Shaping an antibody to the RRM domain of SETD1B

Picture a methionine on a loop, with a phenylalanine on a helix nearby and polar side chains around them. This is our site on the RNA recognition motif (RRM) domain of the human histone-lysine N-methyltransferase SETD1B, and our binder is an antibody Fv. Nothing here comes from the bench: every structure and every effect on binding is a model's prediction.

The target sequence is: DEFYVGPVPPKQVTFAKLNDNIRENFLRDMCKKYGEVEEVEILYNPKTKKHLGIAKVVFATVRGAKDAVQHLHSTSVMGNIIHVELDTK

The starting antibody is: VH: EVKLEESGGGLVQAGGSMKLSCVASGFTFSDYSMNWVRQSPEKGLEWVAEIHSEEFDYATHYAESVKGRFSISRDDSRSTVYLQMNNLRAEDTGIYYCTRFDGEGLPGLDYWGQGTSVTVSS VL: DIVLTQSPASLAVSPGQRATISCRPSESGSSSIYSILNWFQQKPGQPPKLLIYAASNLQSGVPARFTGSGSGTDFSLNIHPMEEDDIAMYFCQQAAFVPYTFGGGTKLEIK

The predicted pose of the binder on its target:
Amino acid sequence: DEFYVGPVPPKQVTFAKLNDNIRENFLRDMCKKYGEVEEVEILYNPKTKKHLGIAKVVFATVRGAKDAVQHLHSTSVMGNIIHVELDTK
Amino acid sequence: EVKLEESGGGLVQAGGSMKLSCVASGFTFSDYSMNWVRQSPEKGLEWVAEIHSEEFDYATHYAESVKGRFSISRDDSRSTVYLQMNNLRAEDTGIYYCTRFDGEGLPGLDYWGQGTSVTVSS
Amino acid sequence: DIVLTQSPASLAVSPGQRATISCRPSESGSSSIYSILNWFQQKPGQPPKLLIYAASNLQSGVPARFTGSGSGTDFSLNIHPMEEDDIAMYFCQQAAFVPYTFGGGTKLEIK
Repeated sequence: DEFYVGPVPPKQVTFAKLNDNIRENFLRDMCKKYGEVEEVEILYNPKTKKHLGIAKVVFATVRGAKDAVQHLHSTSVMGNIIHVELDTK
Repeated sequence: EVKLEESGGGLVQAGGSMKLSCVASGFTFSDYSMNWVRQSPEKGLEWVAEIHSEEFDYATHYAESVKGRFSISRDDSRSTVYLQMNNLRAEDTGIYYCTRFDGEGLPGLDYWGQGTSVTVSS
Repeated sequence: DIVLTQSPASLAVSPGQRATISCRPSESGSSSIYSILNWFQQKPGQPPKLLIYAASNLQSGVPARFTGSGSGTDFSLNIHPMEEDDIAMYFCQQAAFVPYTFGGGTKLEIK
């Protein structure tokens, strides 16, 4: 909402416990079922450059973010039971 | 030398029960998700059930066709995965394979047992 | 559920020539997840044997004449040169999402 002046509505979702072979395109494709995806960021160890099993996805809408959490949290993806939650920021 | 050996199959009447076992060796069994996949001429290869390792709290999932009738379990101390099959139907007839899911690399069902035959008669 | 459509259902290839088997997943918009598409070989009386994982990676102990390629909605298994030992059924399989699903199979024969 372009008129919102309080805390940013939760349009960002954090994924955890991801298989470390999951890449940005995979996440984008998985998430686009729930809404337009603005950003995808996979977190890597700054020294070793290893995939940390954590990613952040920003949706265009709050509804898209909430739908993604609802449908994806605790599902089996590439052999992992993934954790998906809305970010408060 | 990963090895998986299924047992417990045979002939059973419709509505009956049967328990399959799969003994694993050659790898650290407790680190891997384990699966049952069955094969029949009519349906080809059909995934049946999975059970995750302790890391994922031994979570289980089932094909819709067996949900409520089949139960997958594991005993890590014996390197064994089980499939309890209840209220069997003719369409459950097939060869049942135990297979390992490799999640550390790129995912796949990388090793399979020889299979055990299940025939459900009416 | 992701449906995997294999073609052809049956294929006859002369020794030394190239065999190509295709697999098309049903889920559009999820196409990047199919980079984890696997290929299996099954000979009569034997269980399936993993050949290729994640579209293009050769499983240990599998001959280099097997290659996998593709992404998105179109994947292929290529066997070149074709040998008599390659007579088998071939299946594609997706391992991204439960339920794991398999293609209907392709019977490969010597012409």

Numbering runs sequentially along each chain. Antibody residues carry the label VH or VL, and the others belong to the target.

That methionine is M78. At the start, VH F101, VH P107 and VL I36 gather around it, and VL A96 forms a main-chain hydrogen bond with it. To one side, VL meets the helix bearing F26, D29 and M30. To the other, CDR-H2 covers S76, G79, N80 and I81, while CDR-H3 reaches N19 and N21. We compare each mutant with the parent, meaning the best design so far.

We begin with VL G29Q + VL F97Y, for which the computed binding is essentially unaltered. VL position 29 only grazes the helix before and after. The tyrosine lies against F26, M30 and V77 just as the phenylalanine does, so this greasy patch appears content with either ring. We keep the parent.

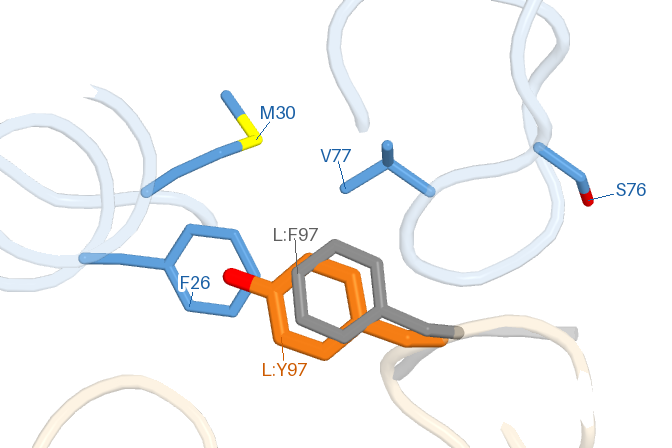
VL F97Y beside F26, M30, S76 and V77, with the old side chain in gray, the new one in orange and target residues in blue. Dashes in these pictures mark polar contacts in a single prediction; the text goes by what most predictions agree on, which may be fewer bonds.

Now we evaluate VH F101T + VH G105S, and the result is predicted to be a looser binder than the parent. Threonine loses the ring's contact with M78 and G79, and the backbone hydrogen bond at VH position 105 moves from N21 to N19. The bonds from VH E50 to S76 and VH G103 to N19 also disappear. Losing the ring is a plausible cause, though we cannot separate the mutations.

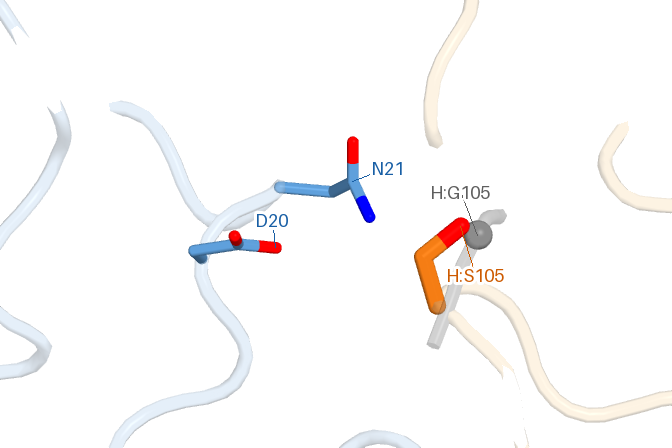
VH G105S with the target's D20 and N21.

VH A59L is probably indistinguishable from the parent in predicted binding. Alanine already touches I81, and leucine does the same. A hydrogen bond appears elsewhere, from VL S30 to D29, without evident benefit, and the parent stays.

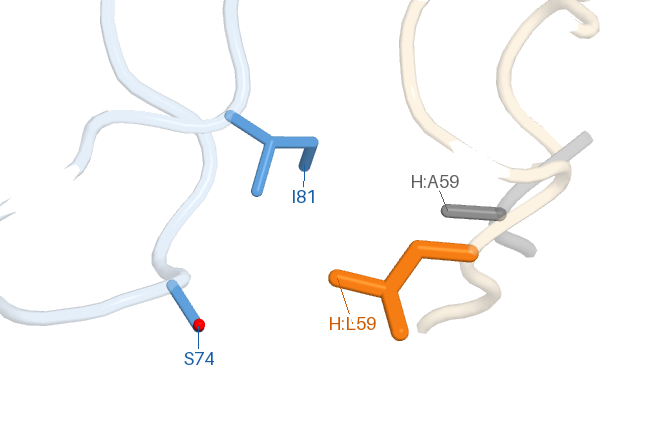
VH A59L with the target's S74 and I81.

In this binder, VH H52R + VL A96R is predicted to reduce binding sharply. The parent's histidine bonds to the G79 backbone and rests against I81, while its alanine sits by F26 and bonds to the M78 backbone. The mutant cannot be placed reliably on the target, so we have no new contacts to read. Long, charged side chains may be hard to accommodate in these largely nonpolar surroundings.

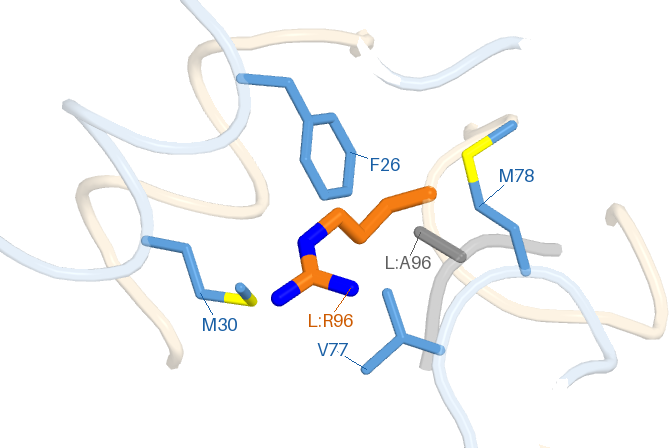
VL A96R with the target's F26, M30, V77 and M78.

Introducing VH E50Y + VL S31R is a major setback for predicted binding. The glutamate hydrogen-bonds to S76 in the parent, and the serine merely brushes D29. Here too the docking is uncertain. A bulky ring might crowd S76, but the arginine could also be responsible.

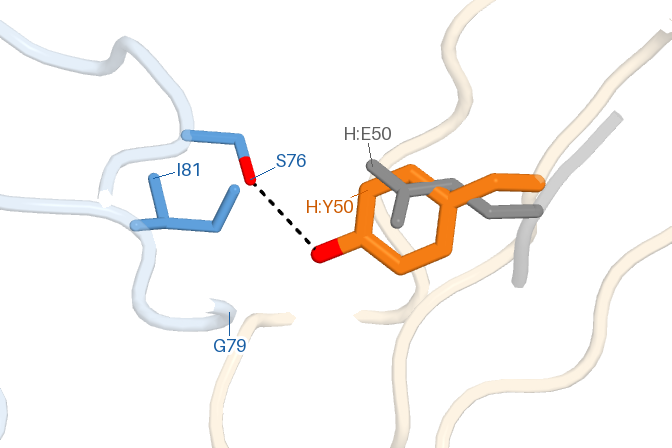
VH E50Y with the target's S76, G79 and I81.

With VH E55L in place, the binder is expected roughly to match the parent. Neither side chain makes lasting contact with the target, which probably explains the indifference. VL V98 settles against S76, but we stay with the parent.

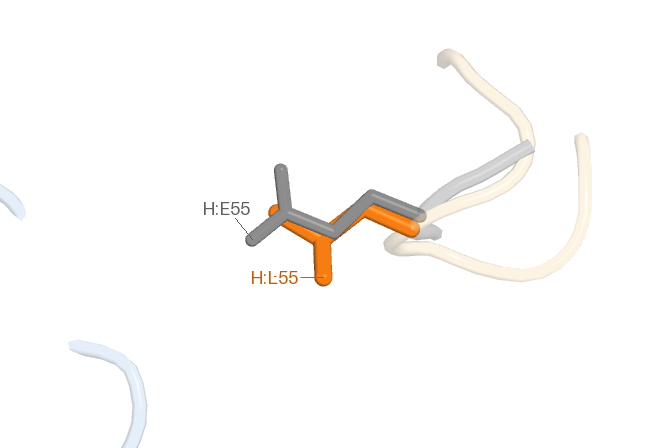
VH E55L, with no target residue near enough to draw.

For VH F101S + VL F97Q, we compute much weaker binding. This removes both the ring against M78 and G79 and the ring against F26, M30 and V77, and no trustworthy arrangement of the complex emerges. Presumably polar replacements cannot cover these hydrophobic surfaces as the rings do.

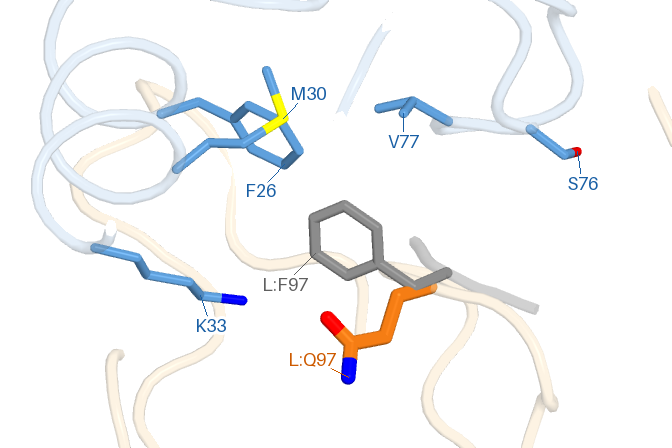
VL F97Q, laid onto the earlier design's pose, with the target's F26, M30, K33, S76 and V77.

Next we evaluate VL G29D + VL I33S, predicted to bind about as tightly as the parent. The aspartate gives up the glycine's glancing approach to D29 and K32. The serine gains a backbone hydrogen bond to D29, where isoleucine has no steady contact. These look like small exchanges at the rim, and we carry neither forward.

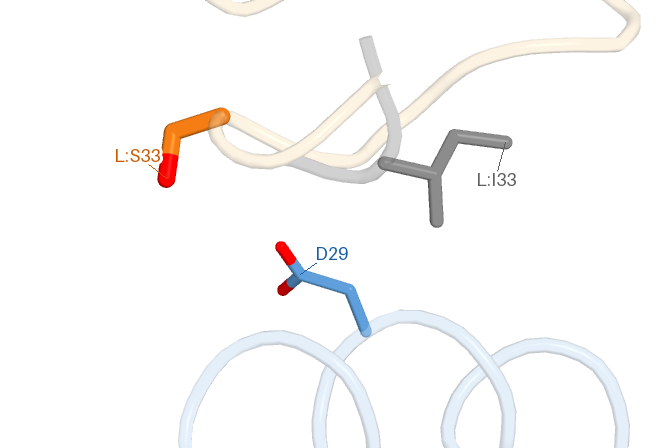
VL I33S beside the target's D29, with the old binder laid onto the new pose.

VH F56Y, by prediction, probably cannot be told apart from the parent. The ring remains against N80 and I81, and its hydroxyl adds a hydrogen bond to N80. Such a bond may do little more than replace one to water, so an extra contact need not mean extra affinity. The parent stands.

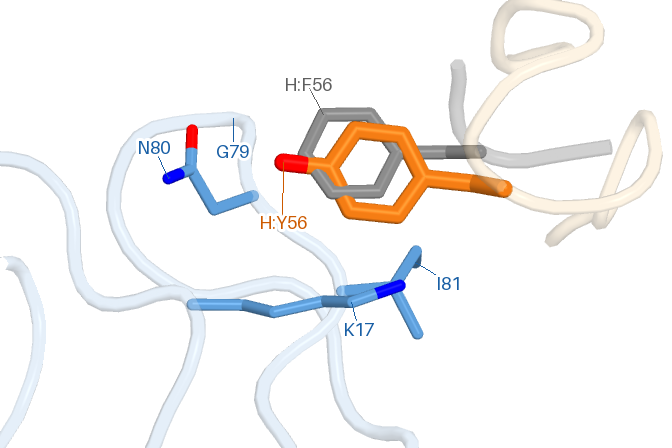
VH F56Y with the target's K17, G79, N80 and I81.

In our antibody, VL S30F + VL S32L leaves modelled binding about where it is. The phenylalanine spreads over D29, M30 and K33, where serine hardly reaches the target. The leucine trades hydrogen bonding with D29 for contact with N25 and F26, and VL A96 loses touch with F26. Gains and losses may cancel, and we keep the serines.

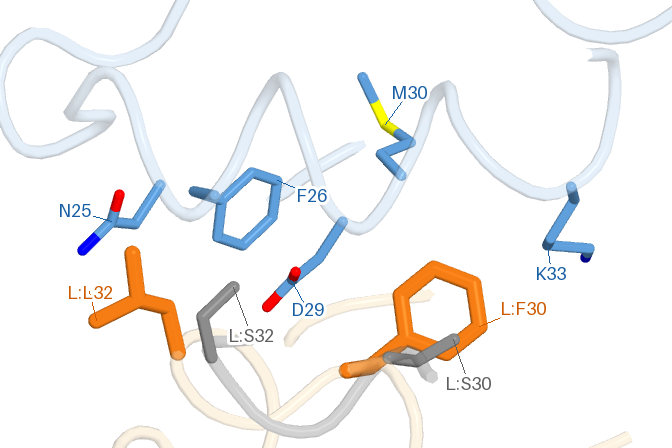
VL S32L and VL S30F with the target's N25, F26, D29, M30 and K33.

Introduced together, VH F56H + VL I33N set predicted binding back. Histidine retains N80 and I81, reaches K17 and bonds to the I81 backbone, while VL position 33 stays clear of the target. The contacts do not explain the decline, although a more polar ring might suit I81 less well.

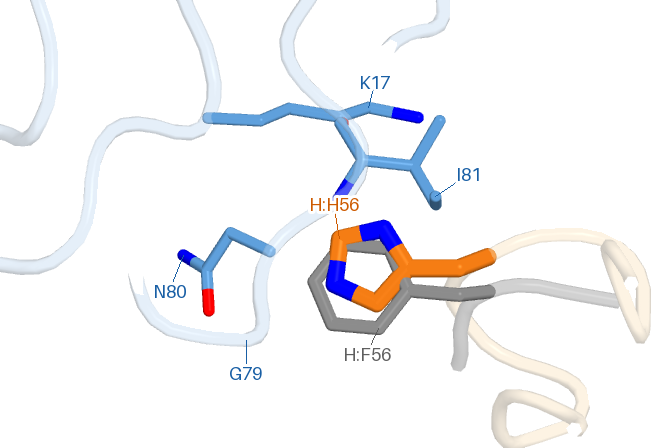
VH F56H with the target's K17, G79, N80 and I81.

Carrying VH F101Y + VH E104R, the binder is predicted to outperform the parent. Tyrosine preserves the contact with M78 and G79 and adds a hydrogen bond to the G79 backbone. The glutamate skims D20 and N21, whereas the arginine has no stable partner. Elsewhere, VL S30 engages D29 and VL A96 leaves F26. The added hydroxyl could help, as could removing a negative charge near D20. Both mutations go into our new parent.

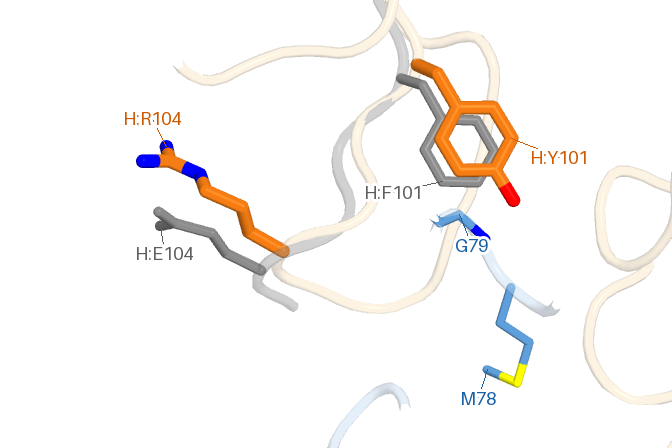
VH F101Y and VH E104R with the target's M78 and G79.

The computed result for VH G103S + VL V98R is far weaker binding. In the parent, the glycine backbone bonds to N19 and the valine lies at the edge of S76. The mutant has no dependable binding geometry. Arginine may fit poorly beside S76, or serine may disturb CDR-H3, and we cannot tell which.

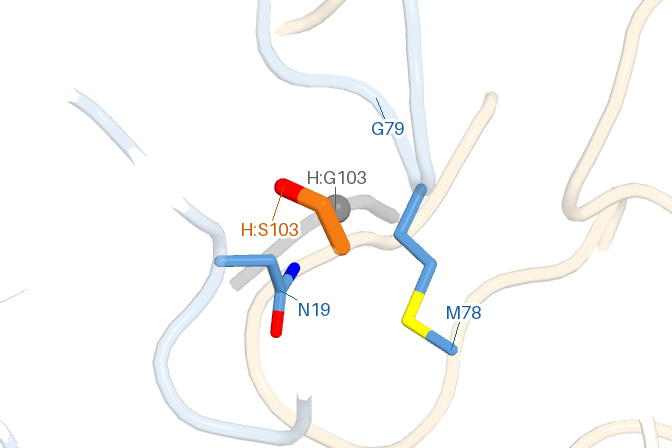
VH G103S with the target's N19, M78 and G79.

We turn to VH P107S, which gives a tighter predicted binder than the parent. Proline touches M78, yet serine makes no persistent contact, and the bond from VH G105 to N21 goes too. Meanwhile VL S35 comes against M78. Perhaps releasing the proline's backbone constraint lets the loops settle better around the methionine. This single mutation earns the credit, and the mutant becomes the parent.

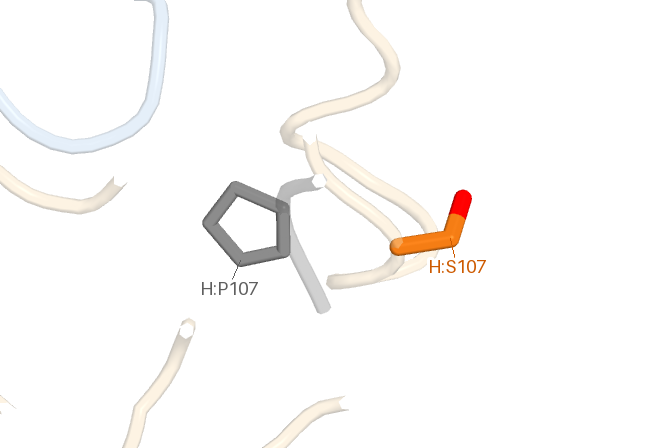
VH P107S, with the old binder laid onto the new pose and no target residue near enough to draw.

VL S28G + VL S35Y is probably tighter than the parent, according to the prediction. The glycine gives up a marginal contact with K32. At VL position 35, where serine touches only M78, tyrosine spans N21, F26 and M78 and hydrogen-bonds to N25. VL S31 also bonds to N25 and D29, while VL S30 loses a bond to D29. A ring bridging helix and loop is an attractive explanation, though the glycine may contribute. We carry both forward.

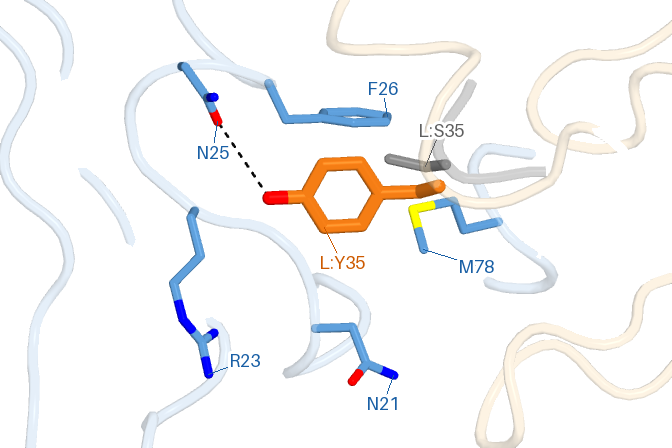
VL S35Y with the target's N21, R23, N25, F26 and M78.

In this background, VH G103N + VL V98P does not appreciably alter predicted binding. Asparagine keeps the backbone bond to N19 and adds bonds to G79 and N80, so glycine is apparently not essential here. Proline meets S76 as valine does. But VH E50 lets go of S76 and VL S31 of N25, perhaps offsetting the gains. The parent remains.

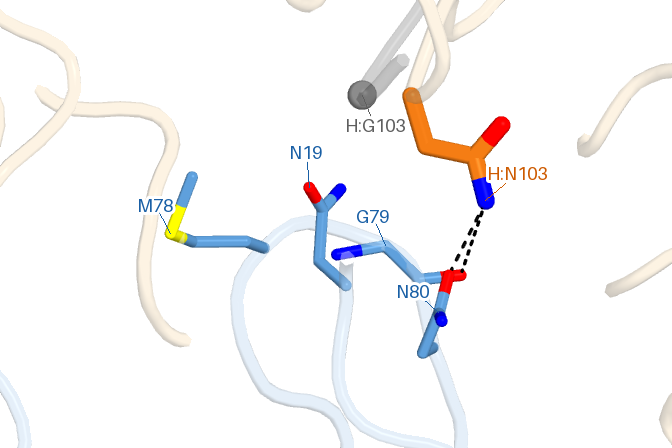
VH G103N with the target's N19, M78, G79 and N80.

Introducing VH A59I + VL A96Q is a neutral change for computed binding. Isoleucine, like alanine, touches I81. Glutamine maintains the main-chain bond with M78 and also leans against that residue, so this position can take a longer neutral side chain. VL I33 reaches N25 and F26, but VH E50 and VH H52 lose their bonds to S76. We retain the parent.

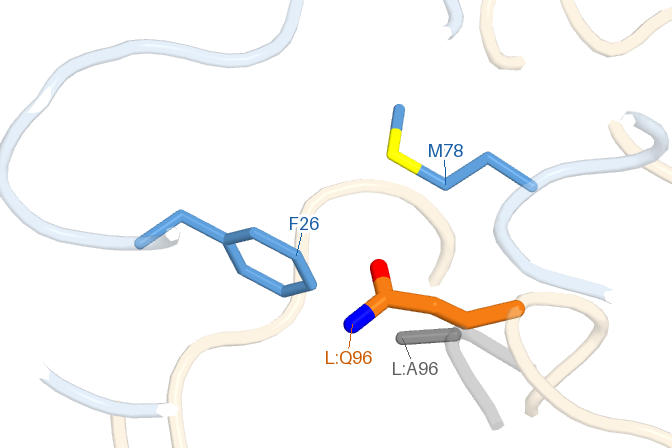
VL A96Q with the target's F26 and M78.

With VH G105R, the binder is expected to bind about as well as the parent. In this background neither glycine nor arginine holds any target residue, and VL S31 loses some contact with N25. The side chain seems to have little to do, and we leave it out.

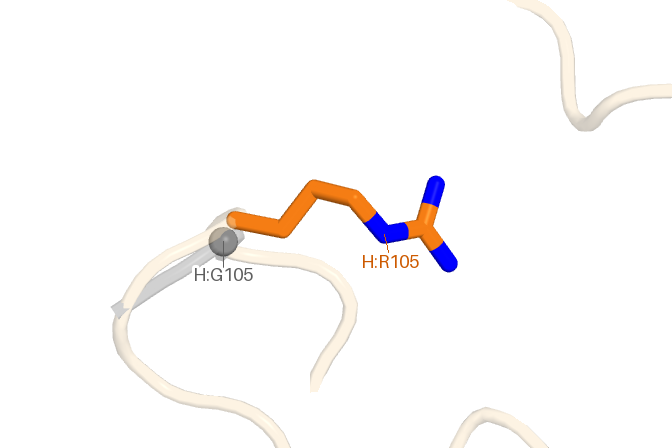
VH G105R, with no target residue near enough to draw.

Our best design therefore combines VH F101Y + VH E104R + VH P107S + VL S28G + VL S35Y. It is predicted to bind far better than the starting antibody, with a confidently modelled interface. In that model VL E27 forms a salt bridge with K33 and the VH R104 backbone bonds to N21. The bond from VH Y101 to G79 is absent, so we should not lean on it too heavily.

The final sequence is: VH: EVKLEESGGGLVQAGGSMKLSCVASGFTFSDYSMNWVRQSPEKGLEWVAEIHSEEFDYATHYAESVKGRFSISRDDSRSTVYLQMNNLRAEDTGIYYCTRYDGRGLSGLDYWGQGTSVTVSS VL: DIVLTQSPASLAVSPGQRATISCRPSEGGSSSIYYILNWFQQKPGQPPKLLIYAASNLQSGVPARFTGSGSGTDFSLNIHPMEEDDIAMYFCQQAAFVPYTFGGGTKLEIK

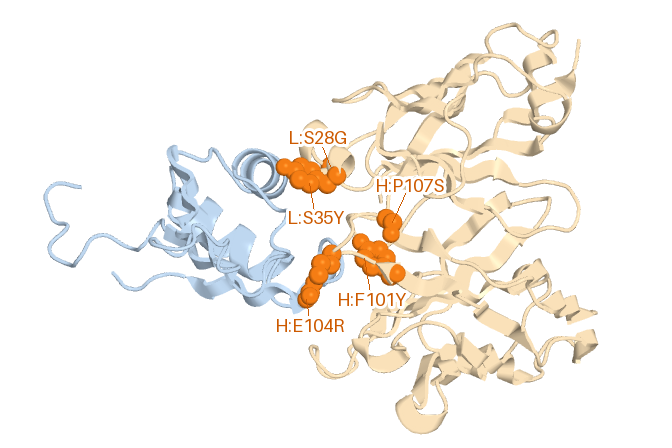
The whole final complex, with the target in pale blue, the binder in pale orange and side chains that differ from the start as orange spheres.

So what does this target want? The predictions favor aromatic cover for its hydrophobic center: tyrosine at VH 101 against M78 and G79, tyrosine at VL 35 across F26 and M78, and phenylalanine or tyrosine at VL 97 over F26, M30 and V77. At VH 56, either of those rings suits N80 and I81, and at VH 107 serine is preferred to proline. Around this center, the favored design keeps VH H52 against G79, main-chain bonds from VL 96 to M78 and VH 103 to N19, and CDR-L1 serines facing D29.

The predictions argue against replacing the central rings with small or polar side chains. They also counsel caution with arginine at VH 52, VL 31, VL 96 or VL 98, tyrosine at VH 50, histidine at VH 56 and serine at VH 103, although each is seen only alongside another mutation. Extra bulk at VH 59 and extra hydrogen bonds at the rim bring little predicted gain on their own.